Target, a YbjN domain-containing protein from Rhodospirillaceae: MTDTDLHRFLTPALLRETLQAAGYRVGEAKGADGVPVLSSATNGLGFELRLFNPLPDEDDGTPPGVARFADATFRTAFQVRGELPLALVNGWNATHRFARLQLAGGSGAPDGWLIFDMDVVGLGGVTSGNLRAHVEIWDRLLQELLAWLRAELPKLAKAAPVAEPAAEASAA

Starting binder, a nanobody numbered sequentially along its chain: EVQLVESGGGLVQAGGSLRLSCVASGITSDTGNPAWYRQPPGNERDWVATIIEEFIQFADSVKGRFTVSRDNAKNTLYLQMNSLEPEDTATYYCWDSGSNIWGQGTLVTVSS

In silico complex, binder last:
């Protein structure tokens, strides 16, 4: 795979090769819709690469059975214990580009999800170098997210009202 | 001079449970993410689970069967493994991303 190689659409094989060329170990499973989901991890963080918007077969000699997709999404998700303030999510989105953060799941649910994702568009053509650059951006953004969460969560906890002080409570 | 020491591995029947511990000694980095990895025989290390403050992730292959927790007072990371399958056979390692230090590993063998 050479950085100047041009791809007019995305396939699971192309994305697997892109990740493997960047040094990632890649797993693969079928998603609920039968579309392959690629999985990997970086620096102790798991993530997926999901394909979207299948392209119709063309009358151009493209072999049948090769699934082609217009775009893909890098995604990581965390189980969250307790409730996170939306100010945390908005703070990331207001100060960072490329990847978005969201809370998913019921309000006040004990097992909500923090979702972080970044889209890649292949339709219209991308080079292998562009795909590699997206992998590098994703890796950096994941590390920035972790540092940012560690810096920002304590500030929001300090601002929250303390539950009843009857016990001053922790012996701490 | 951080050291990580895993323990709790052993031989277990399919469907059984084990609890692994990873004890950190020395000064650990507050900027690191503790994680569990495993290396099946003849294969590369695979990520298993991570805990970051209130945020938890698992590899798809272990979701619903494994849990992870941390005892900061003891500098100990735990991996509770339930409903074990032969495919879970591996050497399990804990890892600290801040220091980039690995433990020596603890072997888990799941027999059918």
């Amino acid at each position: 795979m050479t950085d100047t190689d041009l791809h007019r659409f995305l396939t699971p094989a192309l994305l697997r090769e892109t990740l493997q060329a960047a040094g990632y170990r890649v797993g693969e499973a079928k998603g609920a819709d039968g579309v392959p989901v690629l999985s990997s991890a970086t620096n102790g963080l798991g993530f997926e690469l999901r394909l979207f918007n299948p392209l119709p077969d063309e009358d151009d000699g493209t072999p049948p059975g090769v699934a082609r997709f217009a775009d893909a999404t890098f995604r990581t998700a965390f189980q969250v214990r307790g409730e996170l303030p939306l100010a945390l999510v908005n703070g990331w989105n207001a100060t960072h580009r490329f990847a978005r953060l969201q809370l998913a799941g019921g309000s006040g649910a004990p097992d909500g999800w923090l979702i972080f994702d970044m889209d890649v568009v292949g339709l219209g053509g991308v080079t292998s170098g562009n795909l590699r650059a997206h992998v590098e951006i994703w890796d950096r953004l994941l590390q920035e997210l972790l540092a940012w969460l560690r810096a920002e969560l304590p500030k929001l906890a300090k601002a929250a009202p303390v539950a009843e002080p009857a016990a001053e409570a922790s012996a701490a | 001079e951080v050291q990580l020491v895993e323990s709790g591995g052993g031989l277990v029947q399919a469907g059984g449970s084990l609890r692994l511990s990873c004890v950190a000694s020395g000064i650990t980095s507050d900027t690191g993410n503790p994680a569990w990895y495993r290396q099946p025989p003849g294969n590369e290390r695979d990520w298993v689970a991570t805990i970051i403050e209130e945020f938890i992730q698992f590899a798809d292959s272990v979701k619903g069967r494994f849990t992870v927790s941390r005892d900061n007072a003891k500098n100990t990371l735990y991996l509770q493994m339930n409903s074990l399958e032969p495919e879970d056979t591996a050497t399990y390692y804990c890892w600290d991303s801040g220091s980039n230090i690995w433990g020596q590993g603890t072997l888990v063998t799941v027999s059918s």

The target site spans strands (including L45, T76–V80 and L114), nearby loops (N43, G44, R81, L84) and a helical face (L146, L149, R150, L153). The binder meets it mainly through CDR2 and framework residues. All structures and outcomes here come from modelling, not experiment. Each trial mutates the best binder so far, called the template.

## Trial 1

Q: What does I52M in CDR2 do?

A: It is predicted to impair binding. I52 rests against the target's F78 and L146, and with methionine no reliable pose emerges. A longer, more flexible chain may fit this spot poorly.

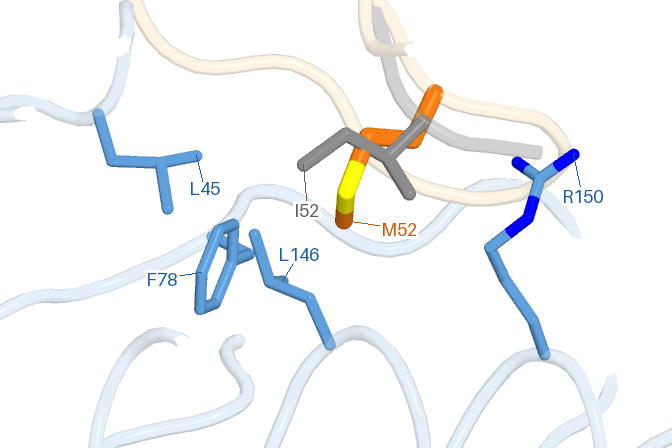
I52M near target F78 and L146, with the old side chain gray, the new one orange and target residues blue. Only one of the repeated predictions is pictured each time, with dashes for its possible hydrogen bonds; a bond that most other predictions lack is treated as absent in the text.

## Trial 2

Q: How does E54V in CDR2 fare?

A: It scores above the template and is carried forward. The backbone hydrogen bond to target R81 stays, and valine adds packing against that residue, probably favoring a nonpolar side chain here.

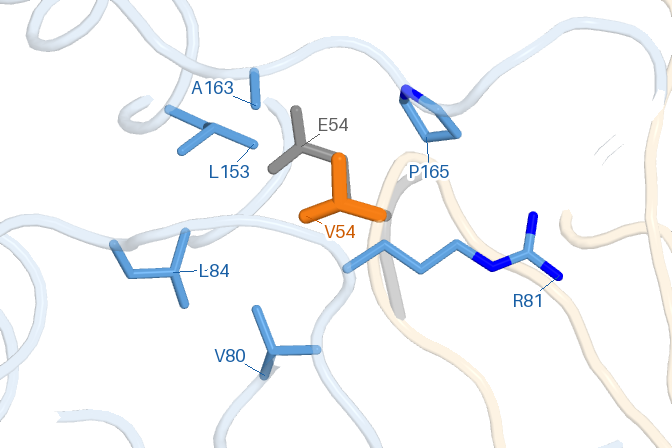
E54V near target V80, R81 and L84.

## Trial 3

Q: What about F55M, next along CDR2?

A: It scores level with the template, which stays. F55 fills a hydrophobic pocket formed by target F78, V80, L84, L114, L149 and L153. Methionine keeps only F78, L114 and L149, and the binder shifts, losing hydrogen bonds to target R150. The level score suggests an aromatic ring is not essential.

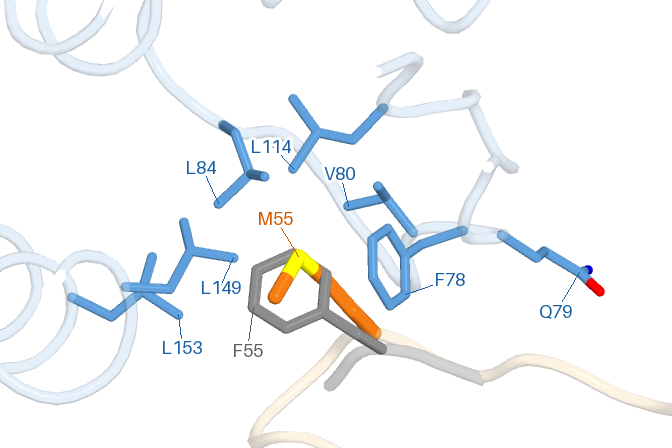
F55M among target F78, L114 and L149.

## Trial 4

Q: What happens when I52M, F55M and I56G are combined?

A: Predicted binding is greatly impaired, with no dependable pose. Binder I56 pairs its backbone with target Q79 and leans on R81. Glycine may loosen that pairing, but I52M is already unfavorable alone, so the blame cannot be apportioned.

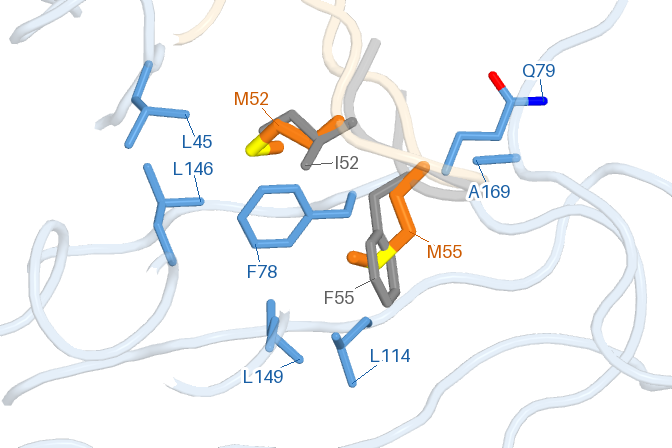
F55M and I52M near target F78, L114 and L146.

## Trial 5

Q: How does I52Q compare?

A: It scores far below the template, and the model cannot place the binder with confidence. Isoleucine touches target L146, a nonpolar neighbor that probably suits a polar amide poorly.

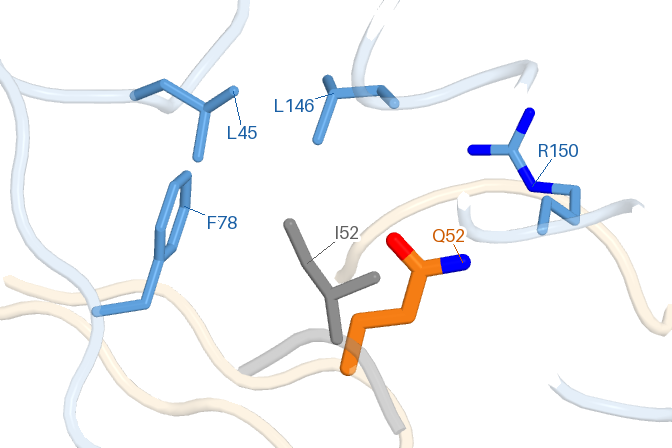
I52Q near target L45, F78 and L146.

## Trial 6

Q: What do V54N and F55R in CDR2 do alongside W95Y in CDR3?

A: Together they are predicted to impair binding severely, leaving the pose uncertain. Arginine brings charge to the hydrophobic pocket, a plausible cause, but the residues lying against target R81 (V54) and N43 (W95) change too.

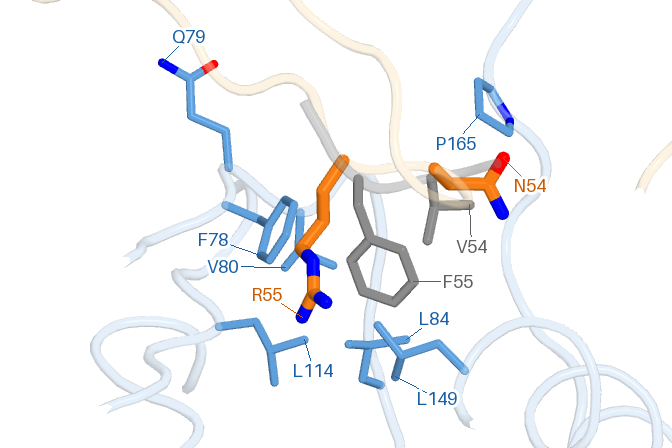
F55R and V54N, laid onto the earlier design's pose, near target F78, V80 and L114.

## Trial 7

Q: What follows from T31N and G32E in CDR1, plus I56P?

A: The variant falls far below the template and has no trustworthy pose. Binder T31 and G32 hydrogen-bond to target R150 through their backbones. Proline lacks an amide hydrogen and could disrupt the pairing with target Q79, though its effect is not isolated.

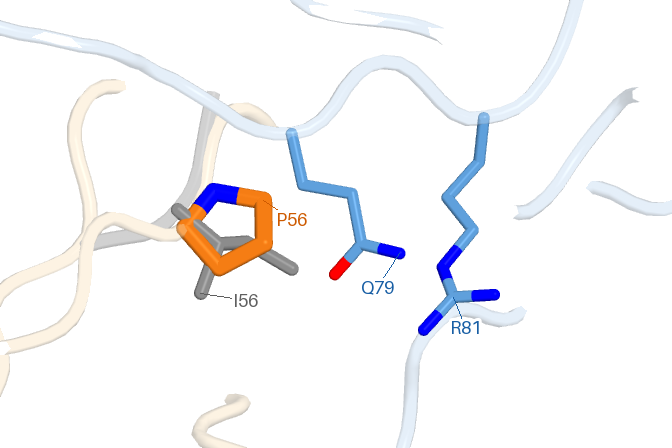
I56P beside target Q79 and R81.

## Trial 8

Q: What does N33F in CDR1 do?

A: It is predicted to improve binding greatly and becomes the template. Asparagine's hydrogen bond to target R150 gives way to a ring lying against target G44, L45 and L146. Covering this nonpolar patch appears worth more than the polar link.

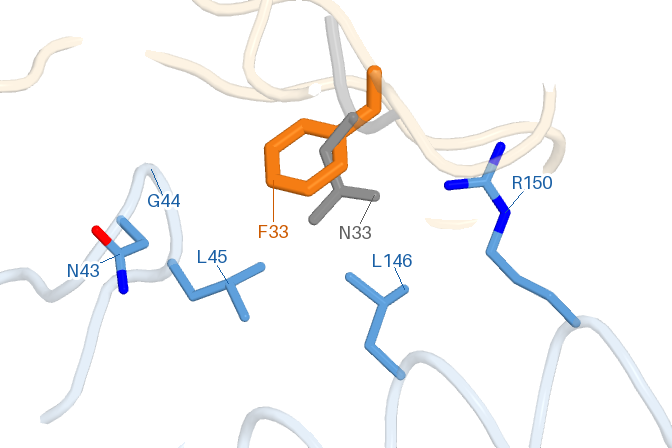
N33F near target G44, L45, L146 and R150.

## Trial 9

Q: How do T31W, Q57N and W95L fare together?

A: They score far below the template, and the pose moves. In CDR2, the shorter N57 keeps glutamine's hydrogen bonds to the backbone of target G46 and A77 but loses the one to T76. Neither W31 nor L95 holds a stable contact, giving up target R150 and N43/G44 respectively. Any of these losses could matter.

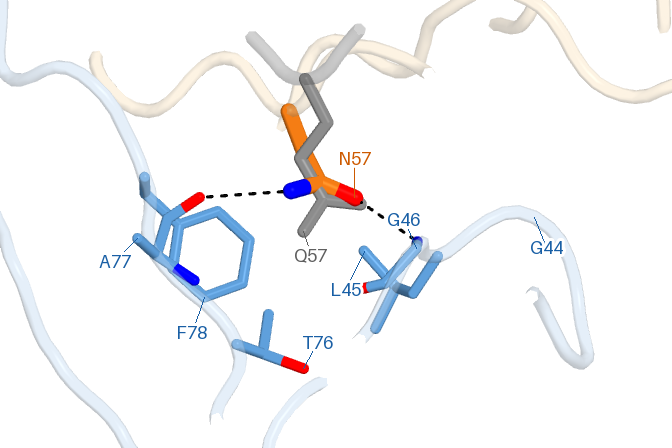
Q57N near target G46, T76, A77 and F78.

## Trial 10

Q: What is the effect of I52L?

A: Predicted binding is impaired. Leucine keeps isoleucine's contact with target L146 but not R150, and binder D30 loses its backbone hydrogen bond to R150. Since methionine and glutamine also fall short, isoleucine's branching close to the backbone seems to matter.

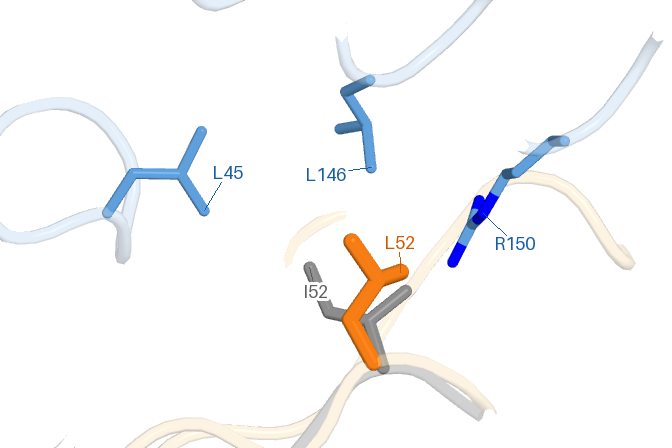
I52L near target L146 and R150.

## Trial 11

Q: What do V54I, F55L and I56L do to CDR2?

A: The set scores above the template and replaces it. I54 extends its reach to target V80 and L84, L55 keeps phenylalanine's pocket contacts except L84, and L56 adds packing against target Q79. Backbone pairing persists, although binder I52 loses target L146. Better shared coverage may explain the gain, which cannot be credited to one mutation.

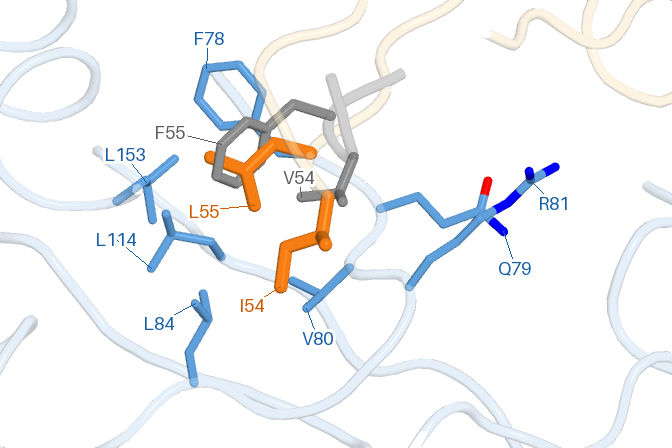
F55L and V54I near target F78, V80, R81 and L84.

## Trial 12

Q: What happens with F33Q, I54E and Q57V?

A: They are predicted to impair binding sharply. Q33 trades packing on target G44 and L146 for a hydrogen bond to the N43 backbone, and E54 loses packing against target V80 and R81. V57 touches target L45 and F78 but cannot make glutamine's side-chain hydrogen bonds. All may contribute.

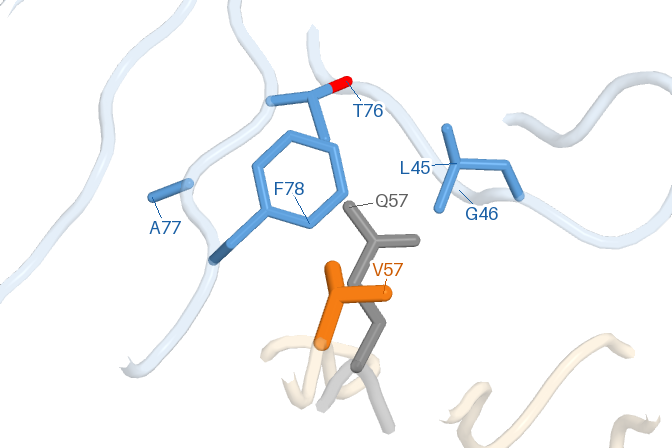
Q57V near target L45, G46, T76 and F78.

## Trial 13

Q: How does the combination T31D, I54E and L55Q compare?

A: It lands far below the template. D31 gains a backbone hydrogen bond to target R150, but E54 only grazes target Q79 and R81, and Q55 contacts just F78 and L84. Polar groups at this hydrophobic surface are the likely cost.

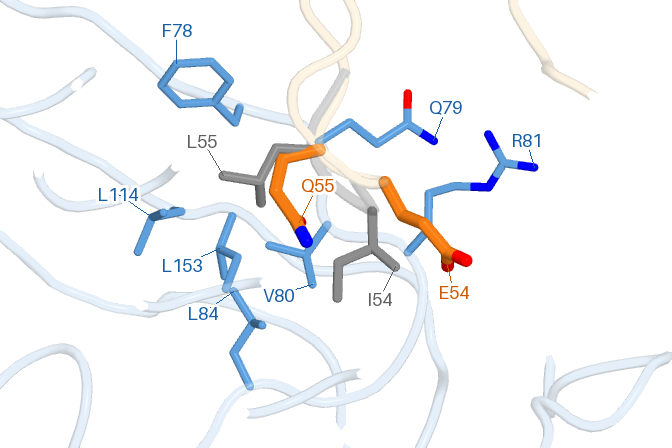
L55Q and I54E near target F78, V80, R81 and L84.

## Trial 14

Q: What does L55R do alone?

A: It scores far below the template, with no credible pose. Leucine sits among target F78, V80, L114, L149 and L153, where burying a charge is probably costly. This supports the suspicion about arginine in trial 6.

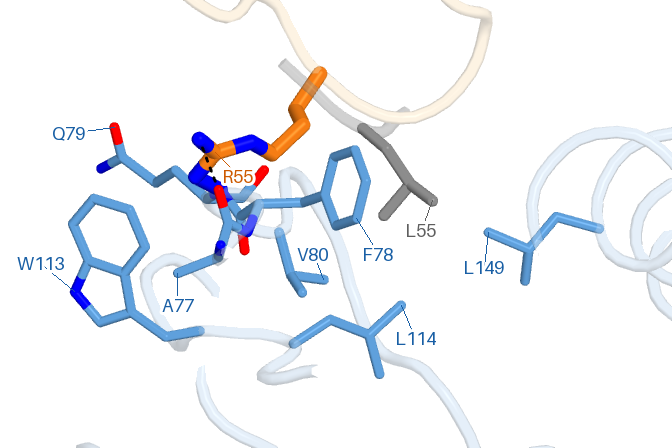
L55R near target F78, V80, L114 and L149.

## Trial 15

Q: What about T50S in CDR2?

A: Predicted binding is essentially unchanged, and the template stays. Serine preserves the hydrogen bond to the backbone of target G44, so threonine's methyl group seems dispensable.

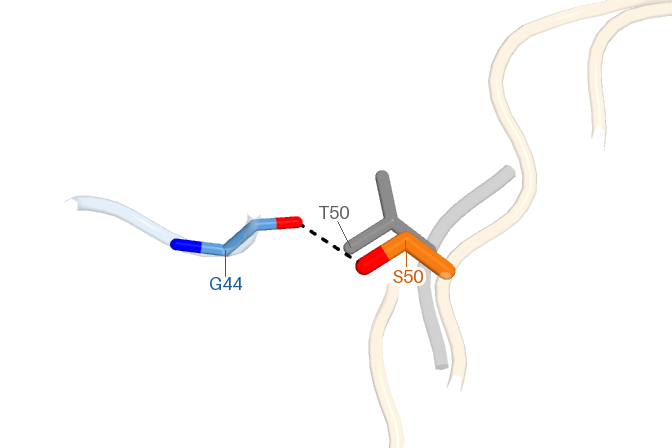
T50S beside target G44.

## Trial 16

Q: How does G98L in CDR3 fare?

A: It scores about even with the template and is not kept. Glycine has no lasting target contact and leucine merely brushes target R150, apparently too little to matter.

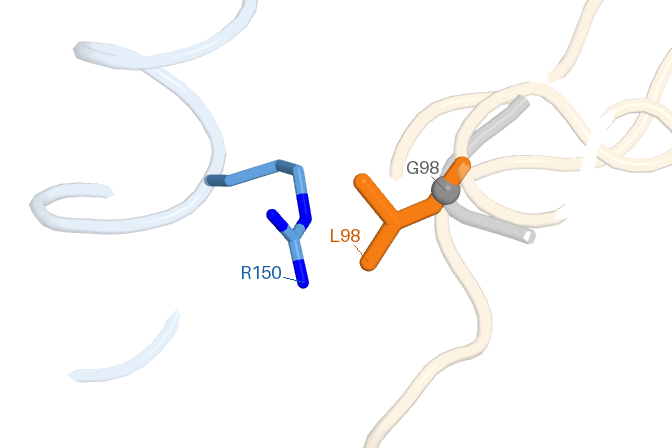
G98L beside target R150.

## What the predictions favor

The best design comes from trial 11, scores far above the start and has a confidently predicted interface. It carries N33F, E54I, F55L and I56L.

Final sequence: EVQLVESGGGLVQAGGSLRLSCVASGITSDTGFPAWYRQPPGNERDWVATIIEILLQFADSVKGRFTVSRDNAKNTLYLQMNSLEPEDTATYYCWDSGSNIWGQGTLVTVSS

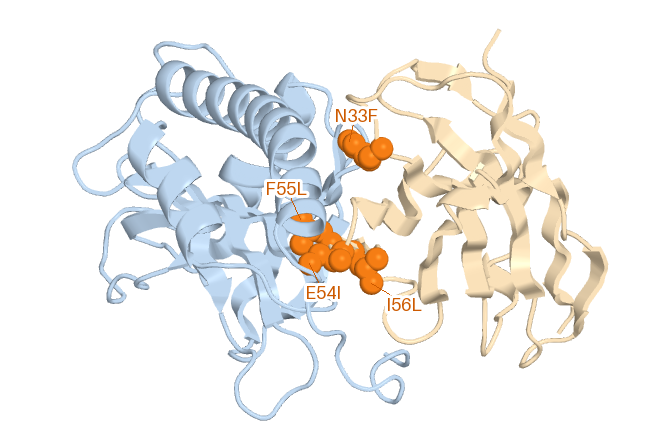
The final complex, with the target pale blue, the binder pale orange and side chains that differ from the start as orange spheres.

The predictions favor hydrophobic coverage around a backbone-paired CDR2. Binder position 33 does best with phenylalanine against target G44 and L146. Position 55 needs a nonpolar side chain, such as leucine or phenylalanine, for the pocket around target F78, L114 and L149. Aliphatic residues suit 54 and 56, whose backbones pair with target R81 and Q79, and isoleucine beats every alternative tried at 52.

Binder Q57 and a hydroxyl at 50 supply hydrogen bonds. Framework Y37, W47 and D46 (salt-bridged to target R25) support the interface but go untested. Avoid arginine at 55 and glutamate at 54. Glutamine at 33 or 55, glycine or proline at 56, and replacements for Q57 or W95 also look risky, though they are tried only in combinations.